# Fitting a minibinder to the helical face of an HxlR-type domain

A surface rich in leucine and aromatic side chains offers few directional bonds, so a partner must recognize it largely by shape while accommodating the occasional polar group. This was the problem posed by an HTH hxlR-type domain-containing protein from Ktedonobacterales. All structures and binding effects described here came from computation, with no experimental measurement.

Target sequence: METGELFRKIAGSDVWSTRCPSRRLLDLIADKWTMLVIVALADGPRHYSQLKRDVSGISHKMLSQTLQRLEKQCFVTRTVYPTVPPRVEYALTALAQTLLPTLCALIEWAQTHAVEFPMLEEEAK

Starting binder, 75 residues: SFSYSLKDLSPEQKALVALIIFYQFFKAMRRAYKKDGLKGLERELKRLRKEIRSFKESFGEDPLEVAWEVLKRLN

Co-folded model of the target and the binder:
Amino acid sequence: METGELFRKIAGSDVWSTRCPSRRLLDLIADKWTMLVIVALADGPRHYSQLKRDVSGISHKMLSQTLQRLEKQCFVTRTVYPTVPPRVEYALTALAQTLLPTLCALIEWAQTHAVEFPMLEEEAK
Amino acid sequence: SFSYSLKDLSPEQKALVALIIFYQFFKAMRRAYKKDGLKGLERELKRLRKEIRSFKESFGEDPLEVAWEVLKRLN
Repeated sequence: METGELFRKIAGSDVWSTRCPSRRLLDLIADKWTMLVIVALADGPRHYSQLKRDVSGISHKMLSQTLQRLEKQCFVTRTVYPTVPPRVEYALTALAQTLLPTLCALIEWAQTHAVEFPMLEEEAK
Repeated sequence: SFSYSLKDLSPEQKALVALIIFYQFFKAMRRAYKKDGLKGLERELKRLRKEIRSFKESFGEDPLEVAWEVLKRLN
């Protein structure tokens, strides 16, 4: 089947439009910034400033929103240490770590082939 | 750099990749339609055809076919 025809078949299907619970998961993890933040946490816990440096081009607002969404969905834990000043660490949950091989393979392919997937960049309002 | 290859992913991991690819294009198509109507859709379909062709070599399968098969099995 031709690619465009298959895409339209899937997009118009009842399975995708009404019966796909995976759409909520995809709405979270199929975002460019979300995938990059998850991968940036692959090697262990990070402070906010480390993530801001490691995820090239991410704004403070976008990083904060991404971390909040990931925390709400139990993909990231946020730990506050009572130091002076307080230290906040972000780490992947066991659930989020199961995604690493998949996301790393996809991101490496995209970067190696200089291909930019059609990621939606949400503007702050 | 990462050590993972798309061809070596498990069937479940390939299913997730396929759904991610479809979902990214689904959102891009919606955005393009909202901005430029049918001309926006045509532009994104051309990009989709090009990227799927390139992706299949590394993935080993057509990601849209995998996404369709996975979606038919989901509740």

The binder began as an N-terminal loop and three helices. Its loop lay along target P101 to W109, and helix 1 crossed target W16, L26, A30 and L106. Helix 2 reached target W109 and P118, while helix 3 met target L6 and F7. Every substitution was in the binder, and each mutant was built on the best design so far and compared with it.

## Helix 1 and the N-terminal loop

Following F22L, the complex showed impaired binding in the prediction. Binder F22, in helix 1, had packed against target F7, I10, A11 and W16, whereas leucine reached only I10. Contacts elsewhere were both gained and lost. The broad ring probably suited this nonpolar patch better in the starting pose, and F22 was retained.

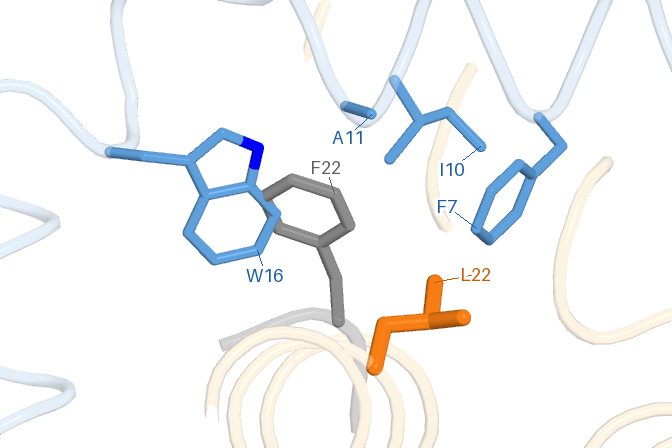
F22L beside target F7, I10, A11 and W16, with the old side chain gray, the new one orange and target residues blue. Here and below, any dashes link polar atoms that lie close in one sampled model; the description keeps to bonds found in a majority of the models.

L16Q/I20L/R47I/R49K was a large predicted loss for binding. The mutant had no reliable docked arrangement. In helix 1, L16 had covered target I29 and T102, and I20 had covered A30 and L106. In helix 2, R47 had hydrogen-bonded to the target's E116 backbone, and R49 had formed a salt bridge with target E2. Packing and polar bonds were disturbed together, so no one substitution could be blamed.

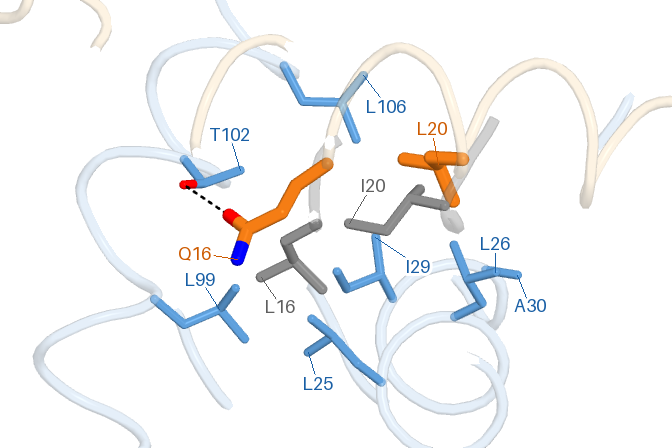
I20L and L16Q near target I29, A30, T102 and L106.

Given Y4S/S5I/S58K/K72E, the binder was expected to bind far worse, and its position on the target became uncertain. Binder Y4 had laid its ring over target P101, C104 and A105, while S58 in helix 2 had hydrogen-bonded to target W109. Binder S5 and K72 had made only glancing contacts. Losing the ring and the hydroxyl acceptor may have mattered, but neither loss was isolated.

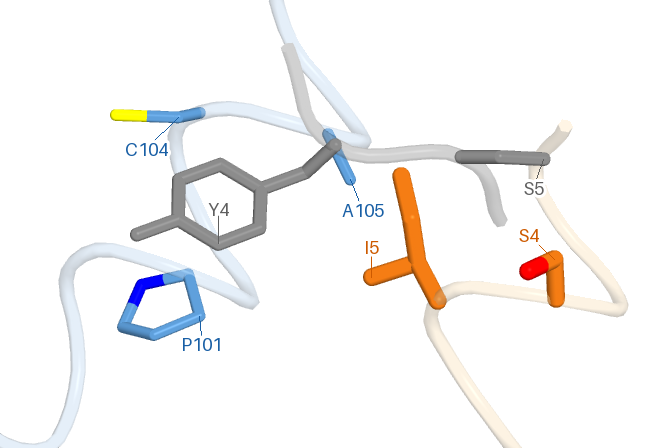
Y4S and S5I, laid onto the earlier pose, near target P101, C104 and A105.

S5V alone sharply weakened predicted affinity, again leaving no dependable model of the complex. The serine had only grazed target A105, so contacts did not explain the result. A β-branched residue might have disfavored the loop's conformation, which would also fit the preceding mutant with isoleucine there.

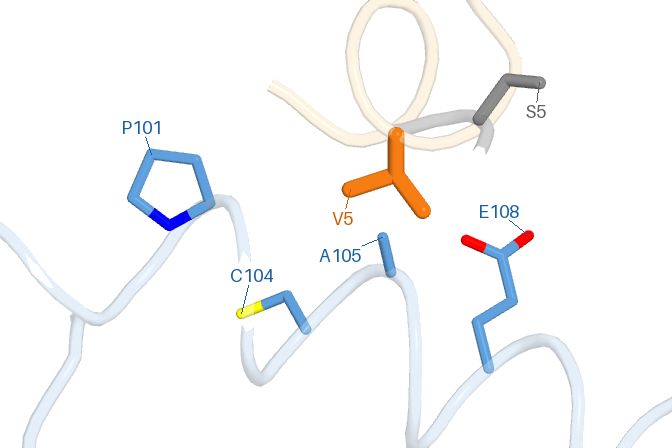
S5V, laid onto the earlier pose, near target P101, C104, A105 and E108.

With I20L/F26P/L64A/K72L, modelled binding weakened greatly and no clear binding mode emerged. Besides reshaping position 20, the mutant removed the F26 ring from target A11 and W16 and shortened L64, which had covered target L6 and F7. Proline could also have distorted helix 1, since it lacks a backbone NH. These effects could not be separated.

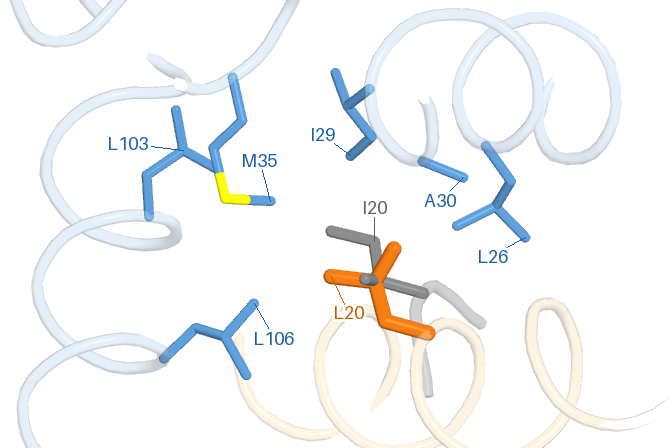
I20L among target L26, I29, A30, M35 and L106.

If Y23K were made, the prediction indicated, binding would be severely compromised. Binder Y23, in helix 1, had packed against target W16, L26, D27 and A30 and hydrogen-bonded to D27. Lysine could in principle pair with that aspartate, yet the mutant could not be docked with confidence. A charge apparently could not replace a ring bearing a hydroxyl. The starting binder remained the best design so far.

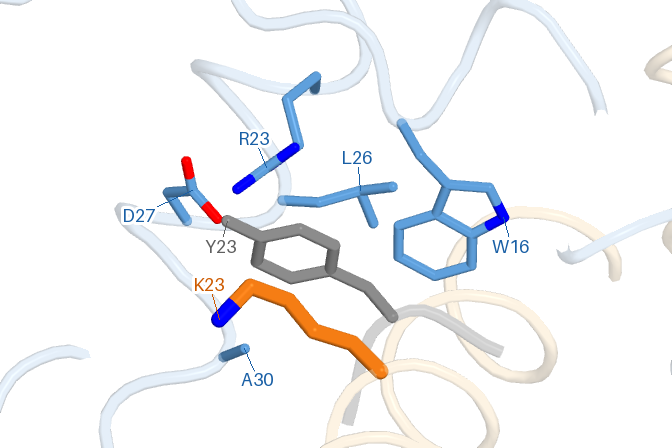
Y23K beside target W16, R23, L26, D27 and A30.

## The target's N-terminal helix and the W109 patch

Following E65W, the complex showed improved computed binding, and the substitution was carried forward. Binder E65, in helix 3, had rested against target L6, while the tryptophan merely brushed target R8. The binder shifted, bringing its E12 and A15 against target L6 and its K14 against target T3, and giving up several other contacts. The benefit may have come from this repositioning, since the indole itself touched so little.

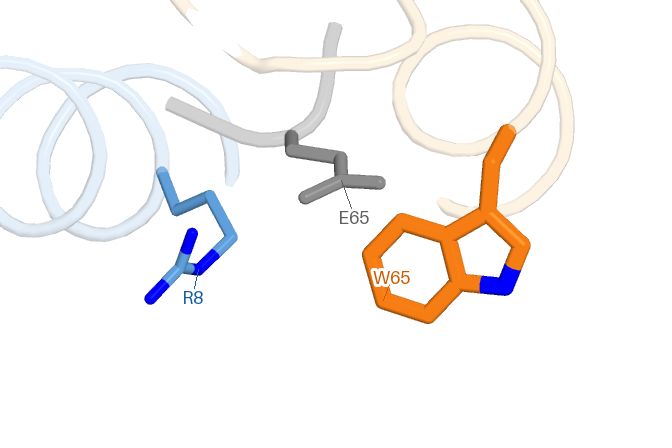
E65W near target R8, with the old binder laid onto the new pose.

L6P was a heavy loss for predicted binding and was set aside. The loop's leucine had packed on target W109, whereas proline only skimmed W109 and A105. The binder moved again, losing the new contacts of E12, K14 and A15, although its F22 and F26 gained others. In this setting, nothing seemed to make up for the reduced packing on W109.

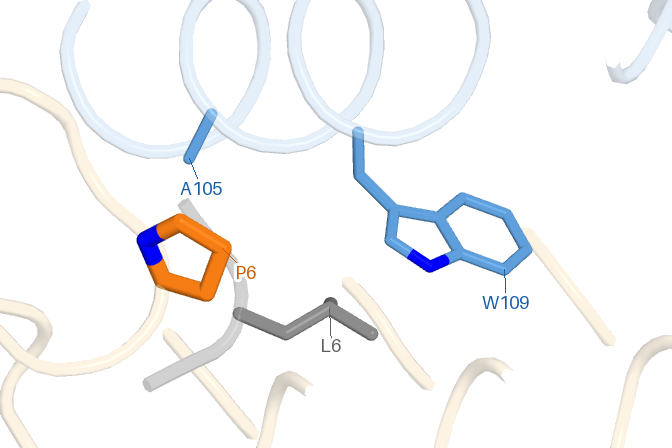
L6P beside target A105 and W109.

Given L6P/Q24N/F26E/E51M, the binder was expected to bind better, and this mutant became the best design so far. In helix 2, E51 had touched target V115, while methionine packed on target W109 and F117. Binder N24 preserved the hydrogen bond from Q24 to the target's A30 backbone, and E26 made no lasting contact where F26 had grazed target W16. The pose shifted, adding contacts from binder I20 to target M35 and from binder F25 to target P118.

Proline at position 6 was therefore tolerated in this company. Methionine may have supplied the cover for W109 that leucine once gave, although its contribution was not isolated.

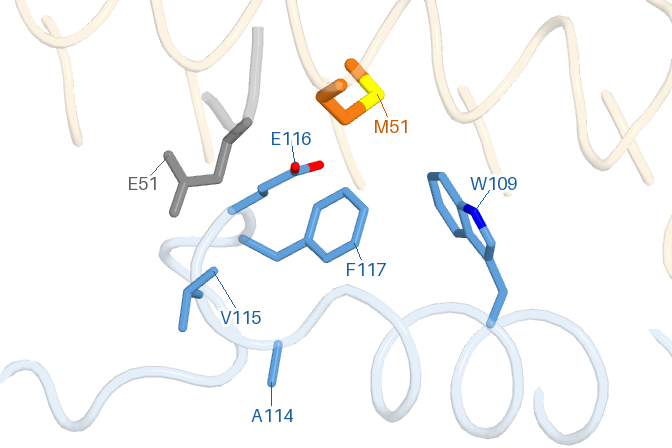
E51M beside target W109, V115 and F117.

V17A improved predicted affinity and was also kept. Binder V17, in helix 1, had packed on target L106, while alanine made only light contact with L106 and T102. Added contact thus could not explain the gain. Alanine may have relieved crowding or steadied the helix, as it favors helical structure more than valine does.

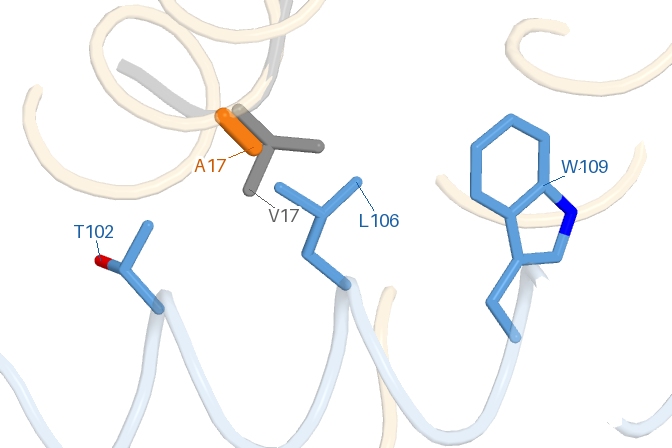
V17A near target T102, L106 and W109.

With N24Q/E26F/L38E/M51F, computed binding weakened, and the mutant was dropped. The restored binder F26 packed on target F7, A11 and W16, and Q24 kept the backbone hydrogen bond. Position 38 stayed clear of the target. However, binder F51 touched target W109 without reaching F117, and binder L19 lost target L26. Those losses may have outweighed the recovered aromatic contacts.

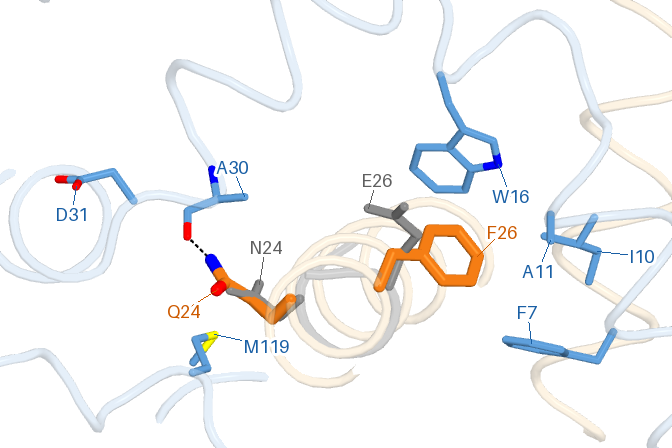
N24Q and E26F near target F7, A11, W16, A30 and M119.

If L64Q were made, binding would probably be compromised, according to the model. Binder L64, in helix 3, had spanned target L6, F7 and I10, but glutamine retained only L6. The contacts of binder I20 with target M35 and binder M51 with target F117 also disappeared. A polar amide seemed ill suited to this nonpolar patch, and leucine stayed.

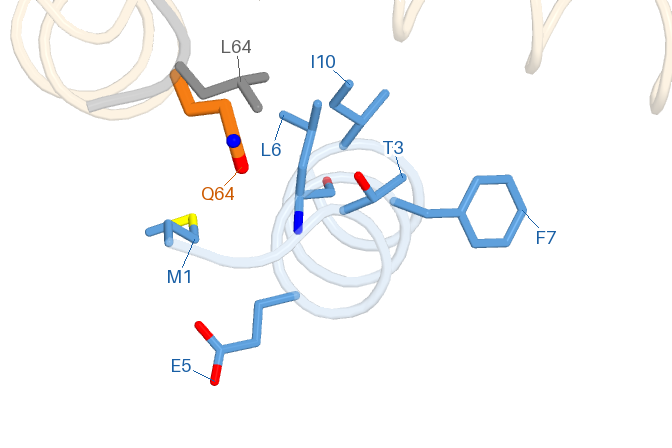
L64Q beside target L6, F7 and I10.

## The P101 ridge and the surface around L106

Following Y4F/A17G/R49N/F55N, the complex showed greatly impaired predicted binding and no settled geometry. Binder Y4 had covered target L100, P101 and C104, and F55 in helix 2 had packed on target W109. Binder R49 no longer had a steady partner. Replacing F55 with an amide or loosening helix 1 with glycine could each have been costly, so the role of the tyrosine hydroxyl remained unknown.

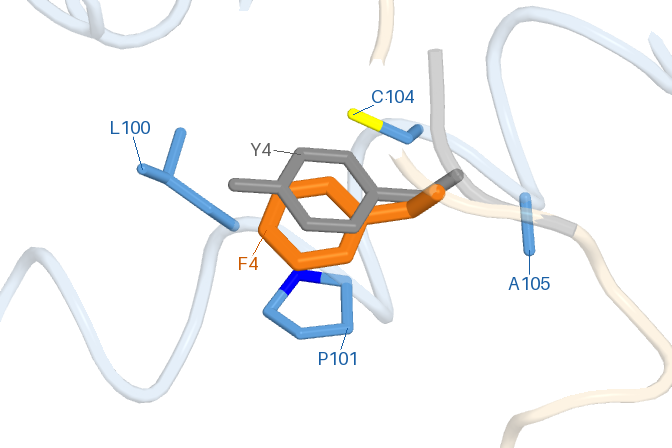
Y4F beside target L100, P101, C104 and A105.

F2M/L9R/F22N/S54E was a major loss for modelled binding, with no trustworthy placement of the binder. Binder L9 had packed on target P101 and A105, F22 on target I10, and S54 had hydrogen-bonded to target W109. Binder F2 had lacked a steady contact. Putting charged or polar groups at two nonpolar contacts was a plausible cause, though the substitutions were not separated.

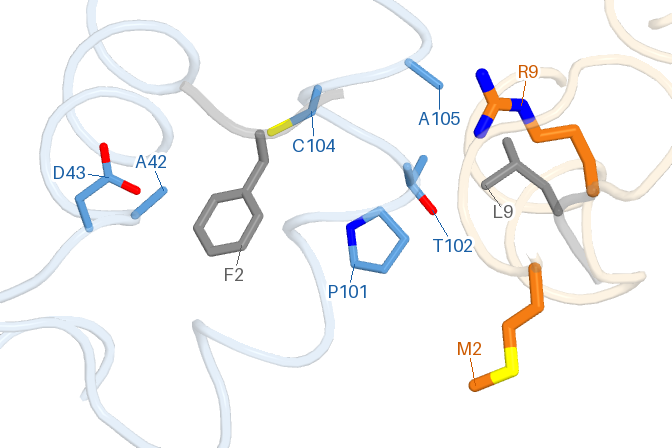
L9R and F2M, laid onto the earlier pose, near target D43, P101, C104 and A105.

Given L9F alone, the binder was predicted to bind far worse, again without a credible docked structure. Phenylalanine preserved the nonpolar character of the loop residue facing target P101 and A105, but was larger and more rigid. Together with the arginine mutant, this suggested that the site depended on leucine's size and shape.

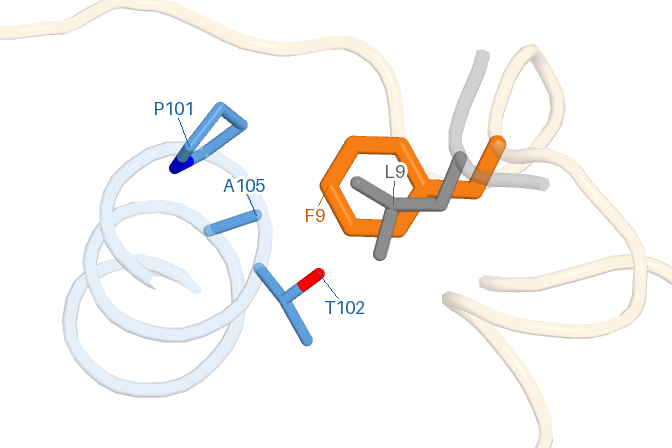
L9F near target P101, T102 and A105.

I20T greatly weakened computed affinity. Binder I20 had reached target L26, A30, M35 and L106, while threonine kept only A30 and L106. New contacts from binder L16 and L71 did not compensate. Threonine shares isoleucine's β-branching, but it probably left this pocket underfilled and placed a hydroxyl among nonpolar groups.

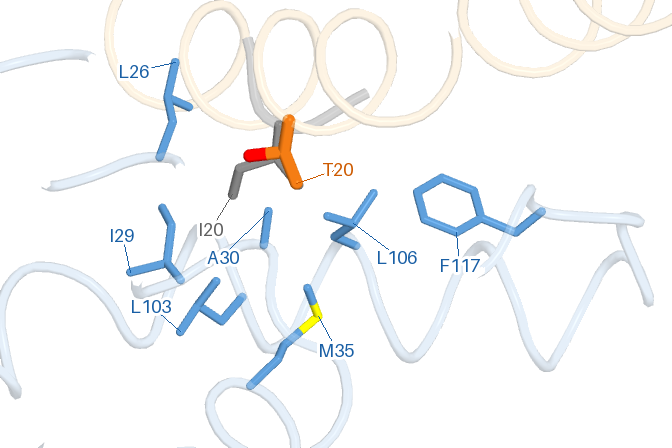
I20T among target L26, A30, M35 and L106.

With Q13L/F22V/M51V/F55M, predicted binding weakened, and the mutant was not kept. Binder L13 packed on target P101 and made a backbone hydrogen bond to T102, residues that Q13 had only grazed. Binder V22 touched target F7, I10, A11 and W16, where F22 by then touched only I10, and M55 stayed on target W109. However, V51 traded target F117 for V115, while binder I21 lost its packing on target W109 and S58 its hydrogen bond to it. Poorer engagement of these aromatics may have outweighed the added contacts.

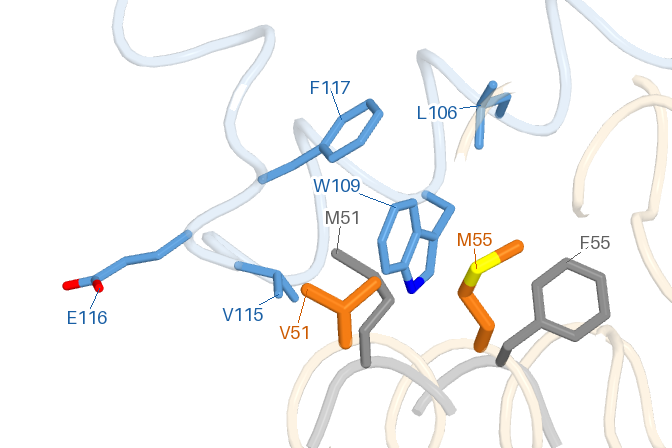
M51V and F55M near target W109, V115 and F117.

## The assembled interface

The best design overall carried L6P/V17A/Q24N/F26E/E51M/E65W. It was predicted to bind far better than the starting binder, with a confidently modelled interface.

Final binder: SFSYSPKDLSPEQKALAALIIFYNFEKAMRRAYKKDGLKGLERELKRLRKMIRSFKESFGEDPLWVAWEVLKRLN

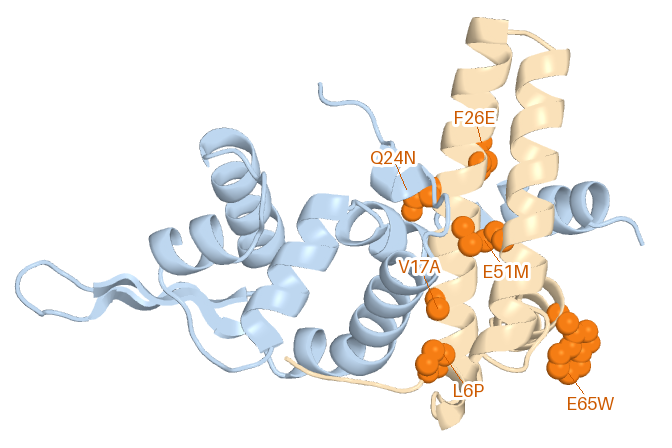
The final complex, with the target pale blue, the binder pale orange and the side chains that differ from the start as orange spheres.

The predictions favored closely fitted nonpolar side chains: binder I20 among target L26, A30, M35 and L106, binder L9 against target P101 and A105, and binder L64 over target L6, F7 and I10. They favored aromatic rings at binder 22 and 23, with Y23 also hydrogen-bonding to target D27. Alanine at 17 and serine at 5 were preferred to valine, and tryptophan at 65 to glutamate, for reasons direct contacts left unclear.

Other features had support only from combined substitutions. These included binder Y4 over target P101, M51 across target W109 and F117, and F55 with the hydroxyls of S54 and S58 around W109. Binder N24 and R47 supplied hydrogen bonds to the target's backbone.

The predictions disfavored polar replacements at binder 20 and 64, lysine at 23, a bulky ring at 9, and proline at 6 without accompanying changes. They favored side chains matched in shape and polarity to their own patch of the target over those that simply touched more of it.